# Reshaping a nanobody against the Lj965 prophage protein

A phenylalanine on one of the helices of the Lj965 prophage protein anchored the site, with aliphatic side chains and two aspartates among its neighbours. The target sequence, possibly a single domain of this Terrabacteria group protein, faced a 113-residue nanobody.

Target: MLTQTEADALIAMRKHFRSSHNISLLPGVDETYELIGTDHREGFFLDLWRGTIRLSKYKLQTRGRMIIVLVRLDINGAPHTNPDGQKLDGTHIHIYREGFEDKWAFPVDPAVFRNIDNVGTTFEDFCLFCHIEEIPPYQEVLL

Starting nanobody: QVQLQESGGGLVQAGGSLRLSCAASGNSISFYIMGWYRQAPGKEREFVAAIYINGSTNYADSVKGRFTISRDNAKNTVYLQMNSLKPEDTAVYYCASLLYGYWGQGTQVTVSS

Folding the sequences together gives this model.
């Protein structure tokens, strides 16, 4: 898997969308977008999921090396228990830990995620945290 | 792993200034959103300031205009310049990587009236 230094570097690497297609954040979205790192060697994926029944429930995720979850933001999902027994409610962020994969999570910090009731704002904050730049237009409601 | 060590705390008169430093080892601070938190006795830890990778900054309302966060990537160090200090700024100040869970041990700042 990854060393912690490798994982932290991949999370911090600047990433761009491979395509300029619009992003969907509509209720019921379950889509994956391809990203490319600015080193031209690393590929990434952005996974977006949003509930249809509970519209405030959504998940945003960045993967590297095809399958490795680097960061996953869960909003109004299932509660989580960390490997050390710490309990977190259904709103938390997973960050890769060497030897633990995506099993470590942390409380969502308002200094980073300023309005989790708004999926669009949270998507922008998530992209900033993961260094995903030049975000295409996105749609969070049908017009 | 990343290790963070704060320094520069101490006792200062109200209206005075202090500069806190946070030296990092094990990885580059350029990877992280770096910040400062503080905890006064009997209170919960509260956000003070953050500096994002793109250089933008964010401050708690209680410190805006008085505190300045900065970083020096070459020295792998984050700073908090604290001016116009008030007794209510008395706390243990912690350096942290926001959301990554890397924390320093804290440095005491005491502002006497």
């Amino acid at each position: 898997m990854l060393t912690q230094t490798e994982a932290d570097a991949l999370i911090a690497m600047r990433k761009h969308f491979r395509s300029s297609h619009n992003i969907s954040l509509l209720p019921g979205v379950d889509e994956t977008y391809e990203l490319i790192g600015t080193d031209h060697r690393e590929g990434f994926f952005l996974d977006l999921w949003r509930g249809t029944i509970r519209l405030s429930k959504y998940k945003l995720q960045t993967r590297g090396r095809m399958i490795i979850v680097l960061v996953r933001l869960d909003i109004n999902g299932a509660p989580h228990t960390n490997p050390d027994g710490q309990k977190l409610d259904g709103t938390h962020i997973h960050i890769y830990r060497e030897g633990f994969e995506d099993k470590w999570a942390f409380p969502v910090d308002p200094a980073v995620f300023r309005n989790i009731d708004n999926v669009g704002t949270t998507f922008e904050d998530f992209c900033l945290f993961c260094h995903i730049e030049e975000i295409p237009p996105y749609q969070e409601v049908l017009l | 792993q990343v290790q963070l060590q704060e320094s520069g705390g101490g006792l200062v008169q109200a209206g005075g200034s202090l500069r806190l430093s946070c030296a990092a080892s094990g990885n580059s601070i350029s990877f992280y959103i770096m910040g400062w938190y503080r905890q006064a006795p009997g209170k919960e830890r509260e956000f003070v300031a953050a500096i994002y990778i793109n250089g933008s900054t964010n401050y708690a309302d209680s410190v805006k205009g008085r505190f300045t966060i900065s970083r020096d990537n070459a020295k792998n160090t984050v700073y908090l310049q604290m001016n116009s200090l008030k007794p209510e700024d008395t706390a243990v100040y912690y350096c942290a990587s926001l959301l990554y869970g890397y924390w320093g041990q804290g440095t005491q700042v005491t502002v006497s009236s």

All structures and outcomes here were computed, and no affinity was measured. Residues are numbered sequentially along each chain, without an antibody numbering scheme.

That phenylalanine, target F129, initially touched binder I33, L99 and Y100. Every substitution below was made in the binder, each time on the best design so far.

## F31K

Binder F31, in CDR1, lay against D8, A9 and A12 of a target helix. If tested, F31K would be expected to come out far behind the starting design. No reliable pose emerged. Lysine could in principle pair with D8, but it probably covered the two alanines less well than a flat ring.

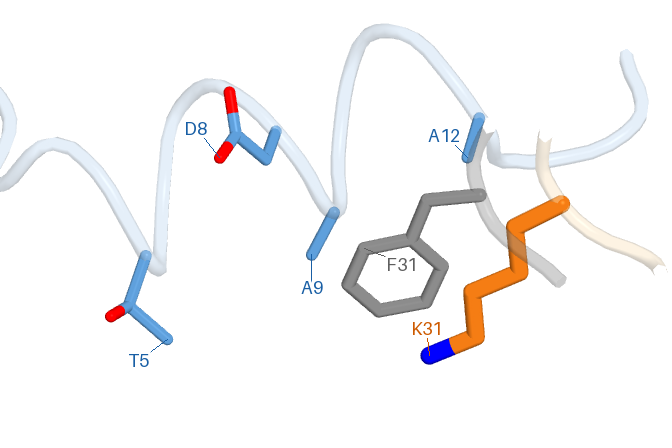
F31K beside target T5, D8, A9 and A12, with the old side chain in gray, the new one in orange and target residues in blue. Dashes in these pictures mark polar contacts in a single prediction; only those that persist from model to model count as bonds in the text.

## G101S

Binder G101, in CDR3, only grazed target R97 and F106. Introduced here, G101S was a predicted improvement for binding and was carried forward. The serine rested on F106, while binder Y100 gained contact with target D8 and binder L99 lost target V108. A small side chain may have filled spare room and steadied the loop.

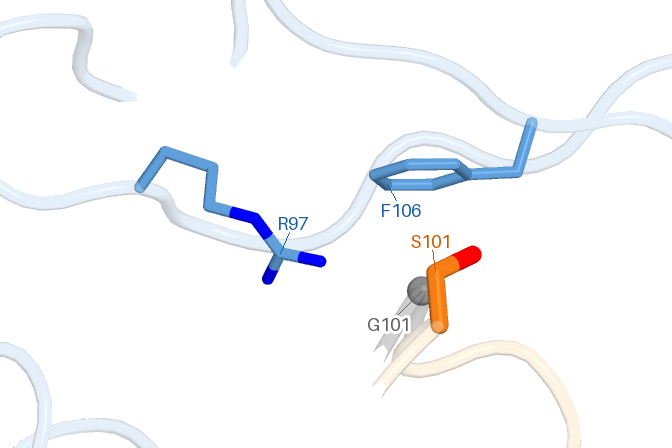
G101S with target R97 and F106.

## I53Y

Binder I53, in CDR2, leaned on target H131. In the prediction, I53Y appeared severely detrimental to binding. The complex could not be placed with confidence, perhaps because a long, rigid ring did not fit where a compact branched chain had.

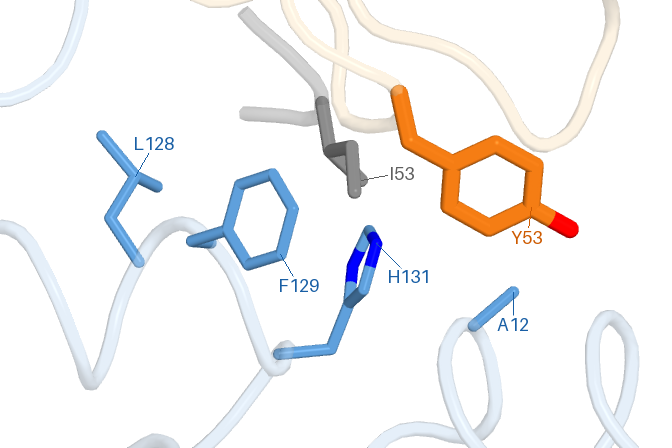
I53Y with target A12, L128, F129 and H131.

## I33V and L99F

Binder I33, in CDR1, touched target V112 and F129. Binder L99, in CDR3, met both, along with I93, D109 and F113. Under this variant, the modelled interaction was strongly disfavoured and had no dependable pose. Valine may have left a gap, or phenylalanine may have crowded an enclosed position; the pairing left the cause open.

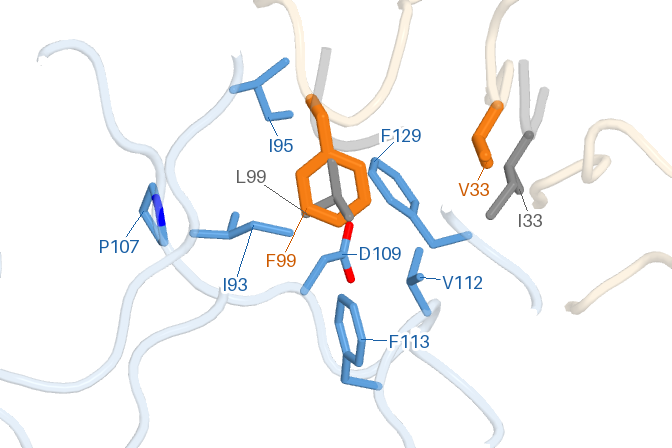
I33V and L99F with target I93, I95, D109, V112, F113 and F129.

## N58R

Binder N58, in CDR2, just brushed target A111. With N58R, predicted affinity stayed about where it was, and the substitution was not kept. The arginine hydrogen-bonded to the backbone of target A111 and V112 and formed a salt bridge with D125. It also pressed against the like-charged target R114, and binder Y102 lost a hydrogen bond to target D8. The gains and costs plausibly cancelled.

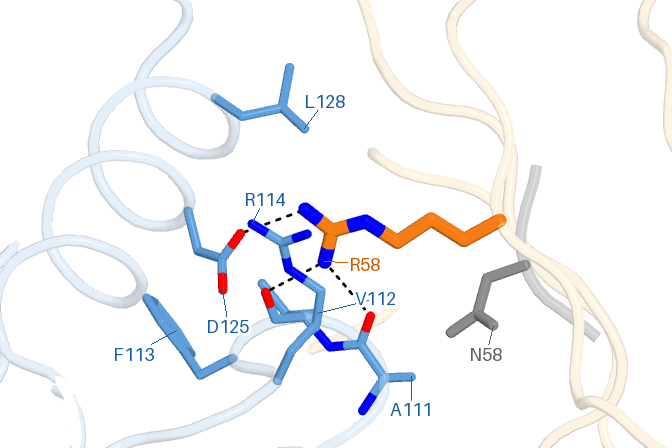
N58R with target A111, V112, R114 and D125.

## Y32H

Binder Y32, in CDR1, lay against target D8 and hydrogen-bonded to it. In a test, Y32H would be expected to trail the best design so far by a wide margin. Its pose was uncertain. Histidine can donate a hydrogen bond, but its shorter reach may not have reproduced the tyrosine's geometry.

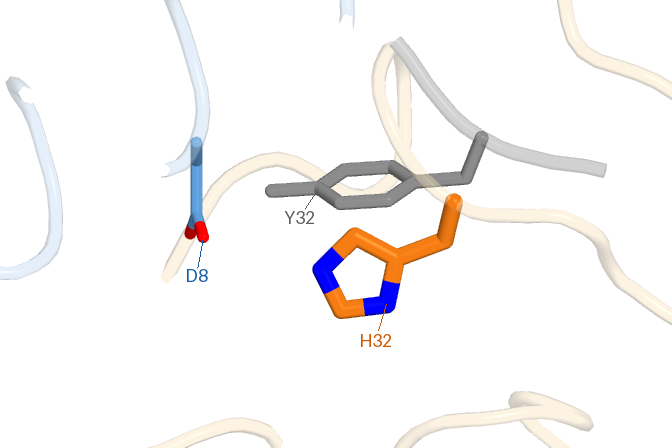
Y32H with target D8.

## Y52D

Binder Y52, in CDR2, hydrogen-bonded to the backbone of target A111 and touched L128. Introducing Y52D was a large predicted setback, leaving no credible arrangement of the complex. A short, charged side chain was probably a poor match for this largely nonpolar surface.

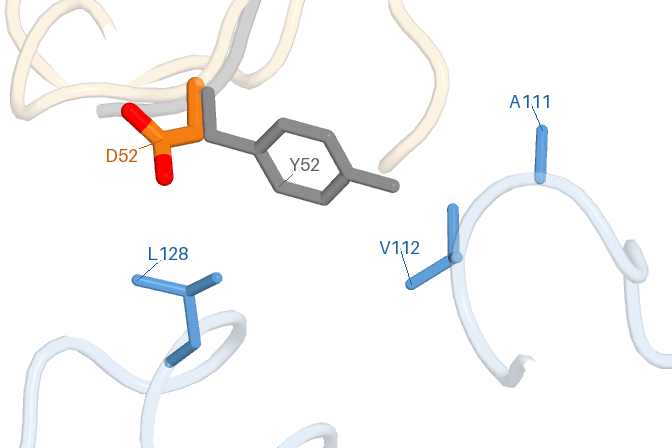
Y52D laid onto the earlier design's pose, with target A111, V112 and L128.

## Y32K

This variant exchanged binder Y32, with its ring contact and hydrogen bond to target D8, for lysine. Y32K appeared highly detrimental to modelled binding, and the pose was unresolved. Together with Y32H, this suggested that the position needed tyrosine's shape and hydroxyl placement, for which an opposite charge was no substitute.

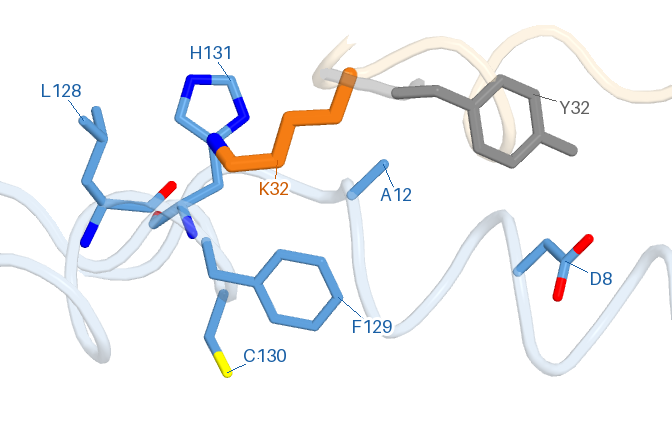
Y32K laid onto the earlier design's pose, with target D8, A12, F129 and H131.

## F31W and I33M

In CDR1, binder F31 covered target D8, A9 and A12, while binder I33 met V112 and F129. Under this variant, the computed interaction was favoured, and both substitutions were carried forward. W31 kept the helix contacts and added a backbone hydrogen bond to target H131. M33 kept its predecessor's partners and reached L128, and binder I53 gained target F129. Larger nonpolar side chains may have filled the interface more completely, though neither substitution could be credited alone.

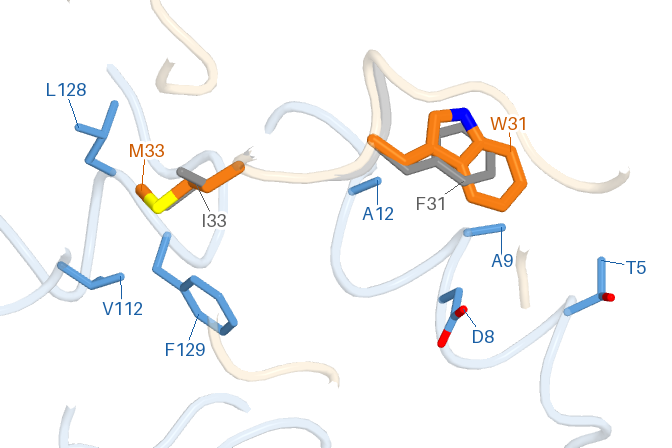
F31W and I33M with target D8, A9, A12, V112, L128 and F129.

## Y52L and I53S

Binder Y52 now touched target A111 and hydrogen-bonded to its backbone, and binder I53 sat on F129 and H131. With both replaced, predicted affinity fell steeply, and no trustworthy pose remained. The pair removed a hydrogen bond donor at one position and nonpolar bulk at the next, and this variant alone could not separate the two effects.

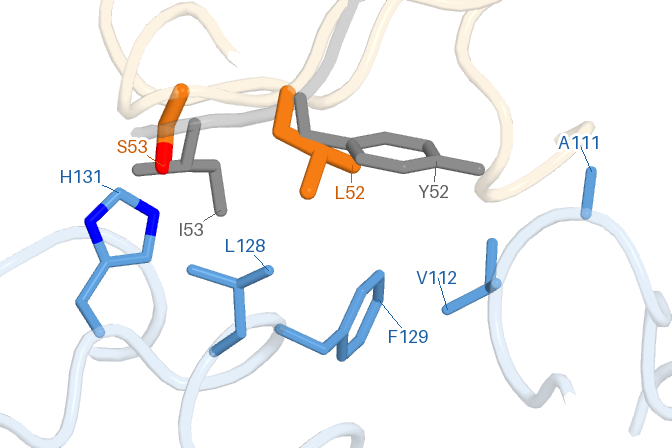
Y52L and I53S laid onto the earlier design's pose, with target A111, L128, F129 and H131.

## L98N

Binder L98, in CDR3, rested on target V112. If tested, L98N would be expected to finish well behind the best design so far. The nanobody found no convincing placement. Asparagine is close to leucine in size, so the likely problem was a polar amide facing a valine that offered it no side-chain hydrogen bond.

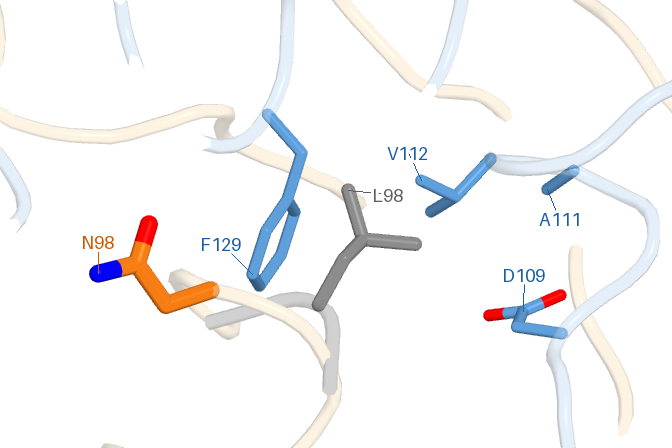
L98N with target D109, A111, V112 and F129.

## Y52L

Here binder Y52, still contacting target A111 and its backbone, was replaced on its own. Y52L was a predicted improvement for binding and was retained. The leucine settled against target L128, and binder N58 took up a hydrogen bond to the A111 backbone. The tyrosine hydroxyl thus seemed dispensable, provided the position kept nonpolar bulk, which aspartate had lacked. The result also pointed to I53S as the damaging member of the earlier pair.

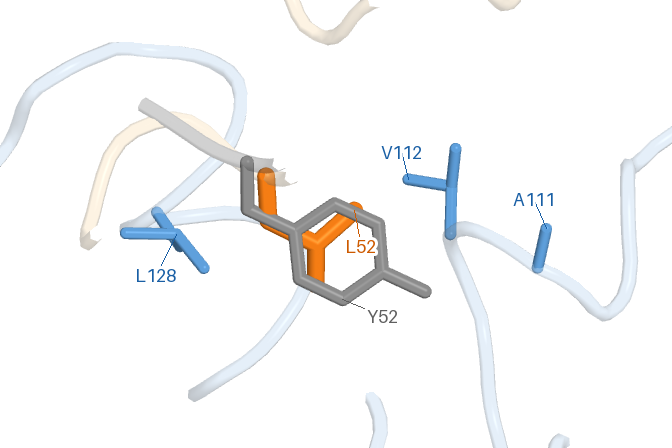
Y52L with target A111, V112 and L128.

## Y100R

Binder Y100, in CDR3, lay against target D8, I11, I95 and F129, and made a backbone hydrogen bond to R97. Y100R appeared sharply detrimental to predicted binding, with no well-defined pose. Arginine probably brought charge into a mostly hydrophobic recess, and did so near the positive R97.

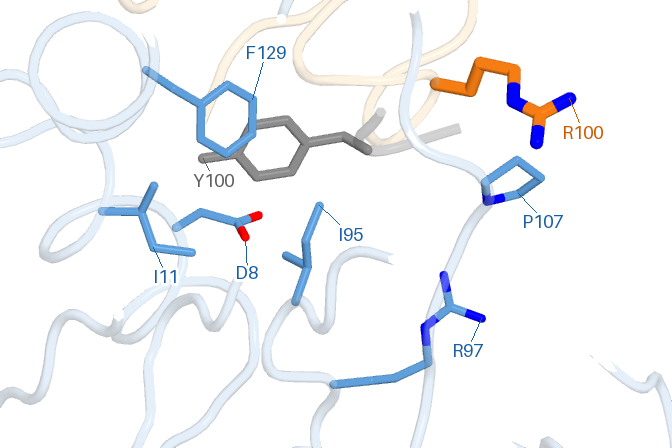
Y100R with target D8, I11, I95, R97 and F129.

## Y100E and Y102F

Binder Y100 occupied the recess at target I11, I95 and F129, while binder Y102, also in CDR3, touched and hydrogen-bonded to target D8. Under this variant, the predicted interaction was heavily disfavoured and the docking ambiguous. Glutamate would put a charge among hydrophobic residues, and phenylalanine lacks the hydroxyl for D8. Either or both could have been responsible.

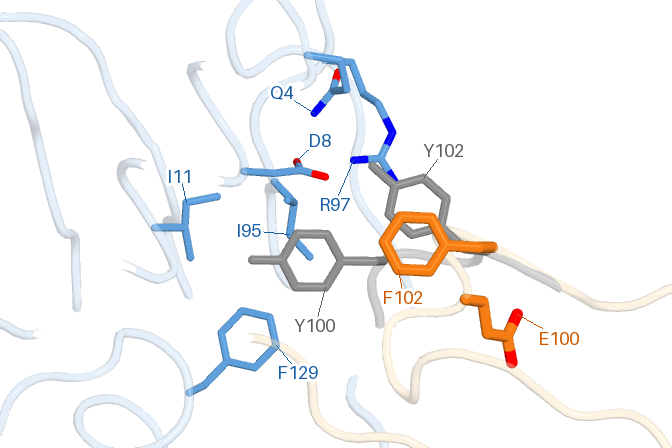
Y100E and Y102F laid onto the earlier design's pose, with target D8, I11, I95, R97 and F129.

## M33R and S101I

Binder M33 spanned target V112, L128 and F129, and binder S101 touched F106. With these substitutions, affinity was predicted to drop substantially, and the pose became unreliable. Arginine may have been costly to bury, or isoleucine too bulky for the loop; neither was examined separately.

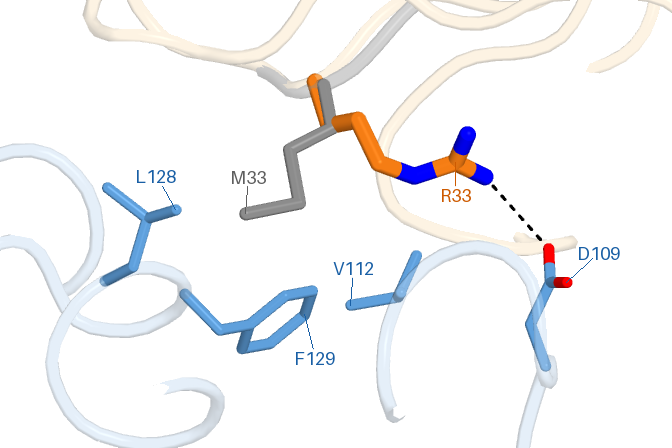
M33R with target D109, V112, L128 and F129.

## Y100V

This variant put valine in place of binder Y100, which contacted target D8, I11, I95, R97 and F129. In a test, Y100V would be expected to fall far short of the best design so far. Only the backbone hydrogen bond to R97 survived at this position. Hydrophobicity alone was apparently insufficient, and the recess seemed to need a large ring to fill it.

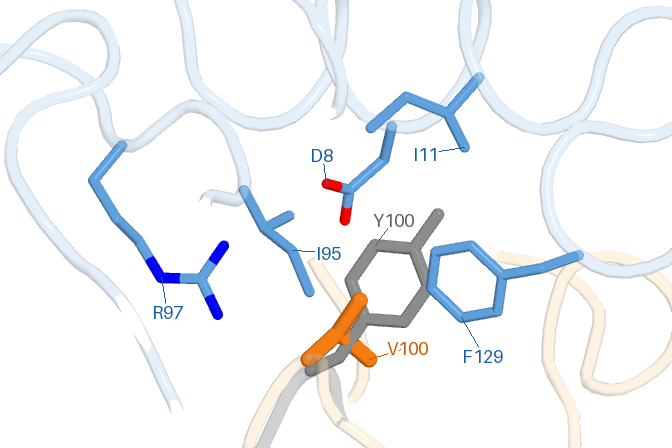
Y100V with target D8, I11, I95, R97 and F129.

## The resulting design

The best design overall carried F31W, I33M, Y52L and G101S. It was predicted to bind far better than the starting nanobody, with a confidently modelled interface.

Final nanobody: QVQLQESGGGLVQAGGSLRLSCAASGNSISWYMMGWYRQAPGKEREFVAAILINGSTNYADSVKGRFTISRDNAKNTVYLQMNSLKPEDTAVYYCASLLYSYWGQGTQVTVSS

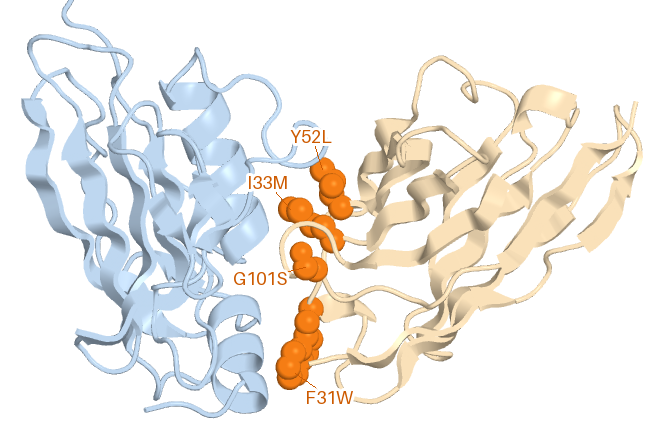
The whole final complex, with the target in pale blue, the binder in pale orange and side chains that differ from the start as orange spheres.

## What this target wants from a binder

The predictions favoured close nonpolar coverage of target V112, L128 and F129, supplied by binder M33, L52, I53, L98 and L99. Binder position 100 did best as tyrosine, bridging target I11, I95 and F129. Methionine at 33 and tryptophan at 31, the latter over target A9 and A12, were supported only as a pair. Serine suited binder position 101, beside target F106.

The favoured polar contacts were specific ones. Binder Y32 and Y102 hydrogen-bonded to target D8, binder N58 to the A111 backbone, and framework Y37 to target D109, though Y37 was never varied and Y102 never alone.

The predictions argued against charged residues at binder positions 31, 32, 52 and 100, histidine at 32, asparagine at 98 and valine at 100. At 53, isoleucine was preferred to both tyrosine and, by inference, serine. Arginine at 58 was tolerated, but its added salt bridge brought no predicted net gain.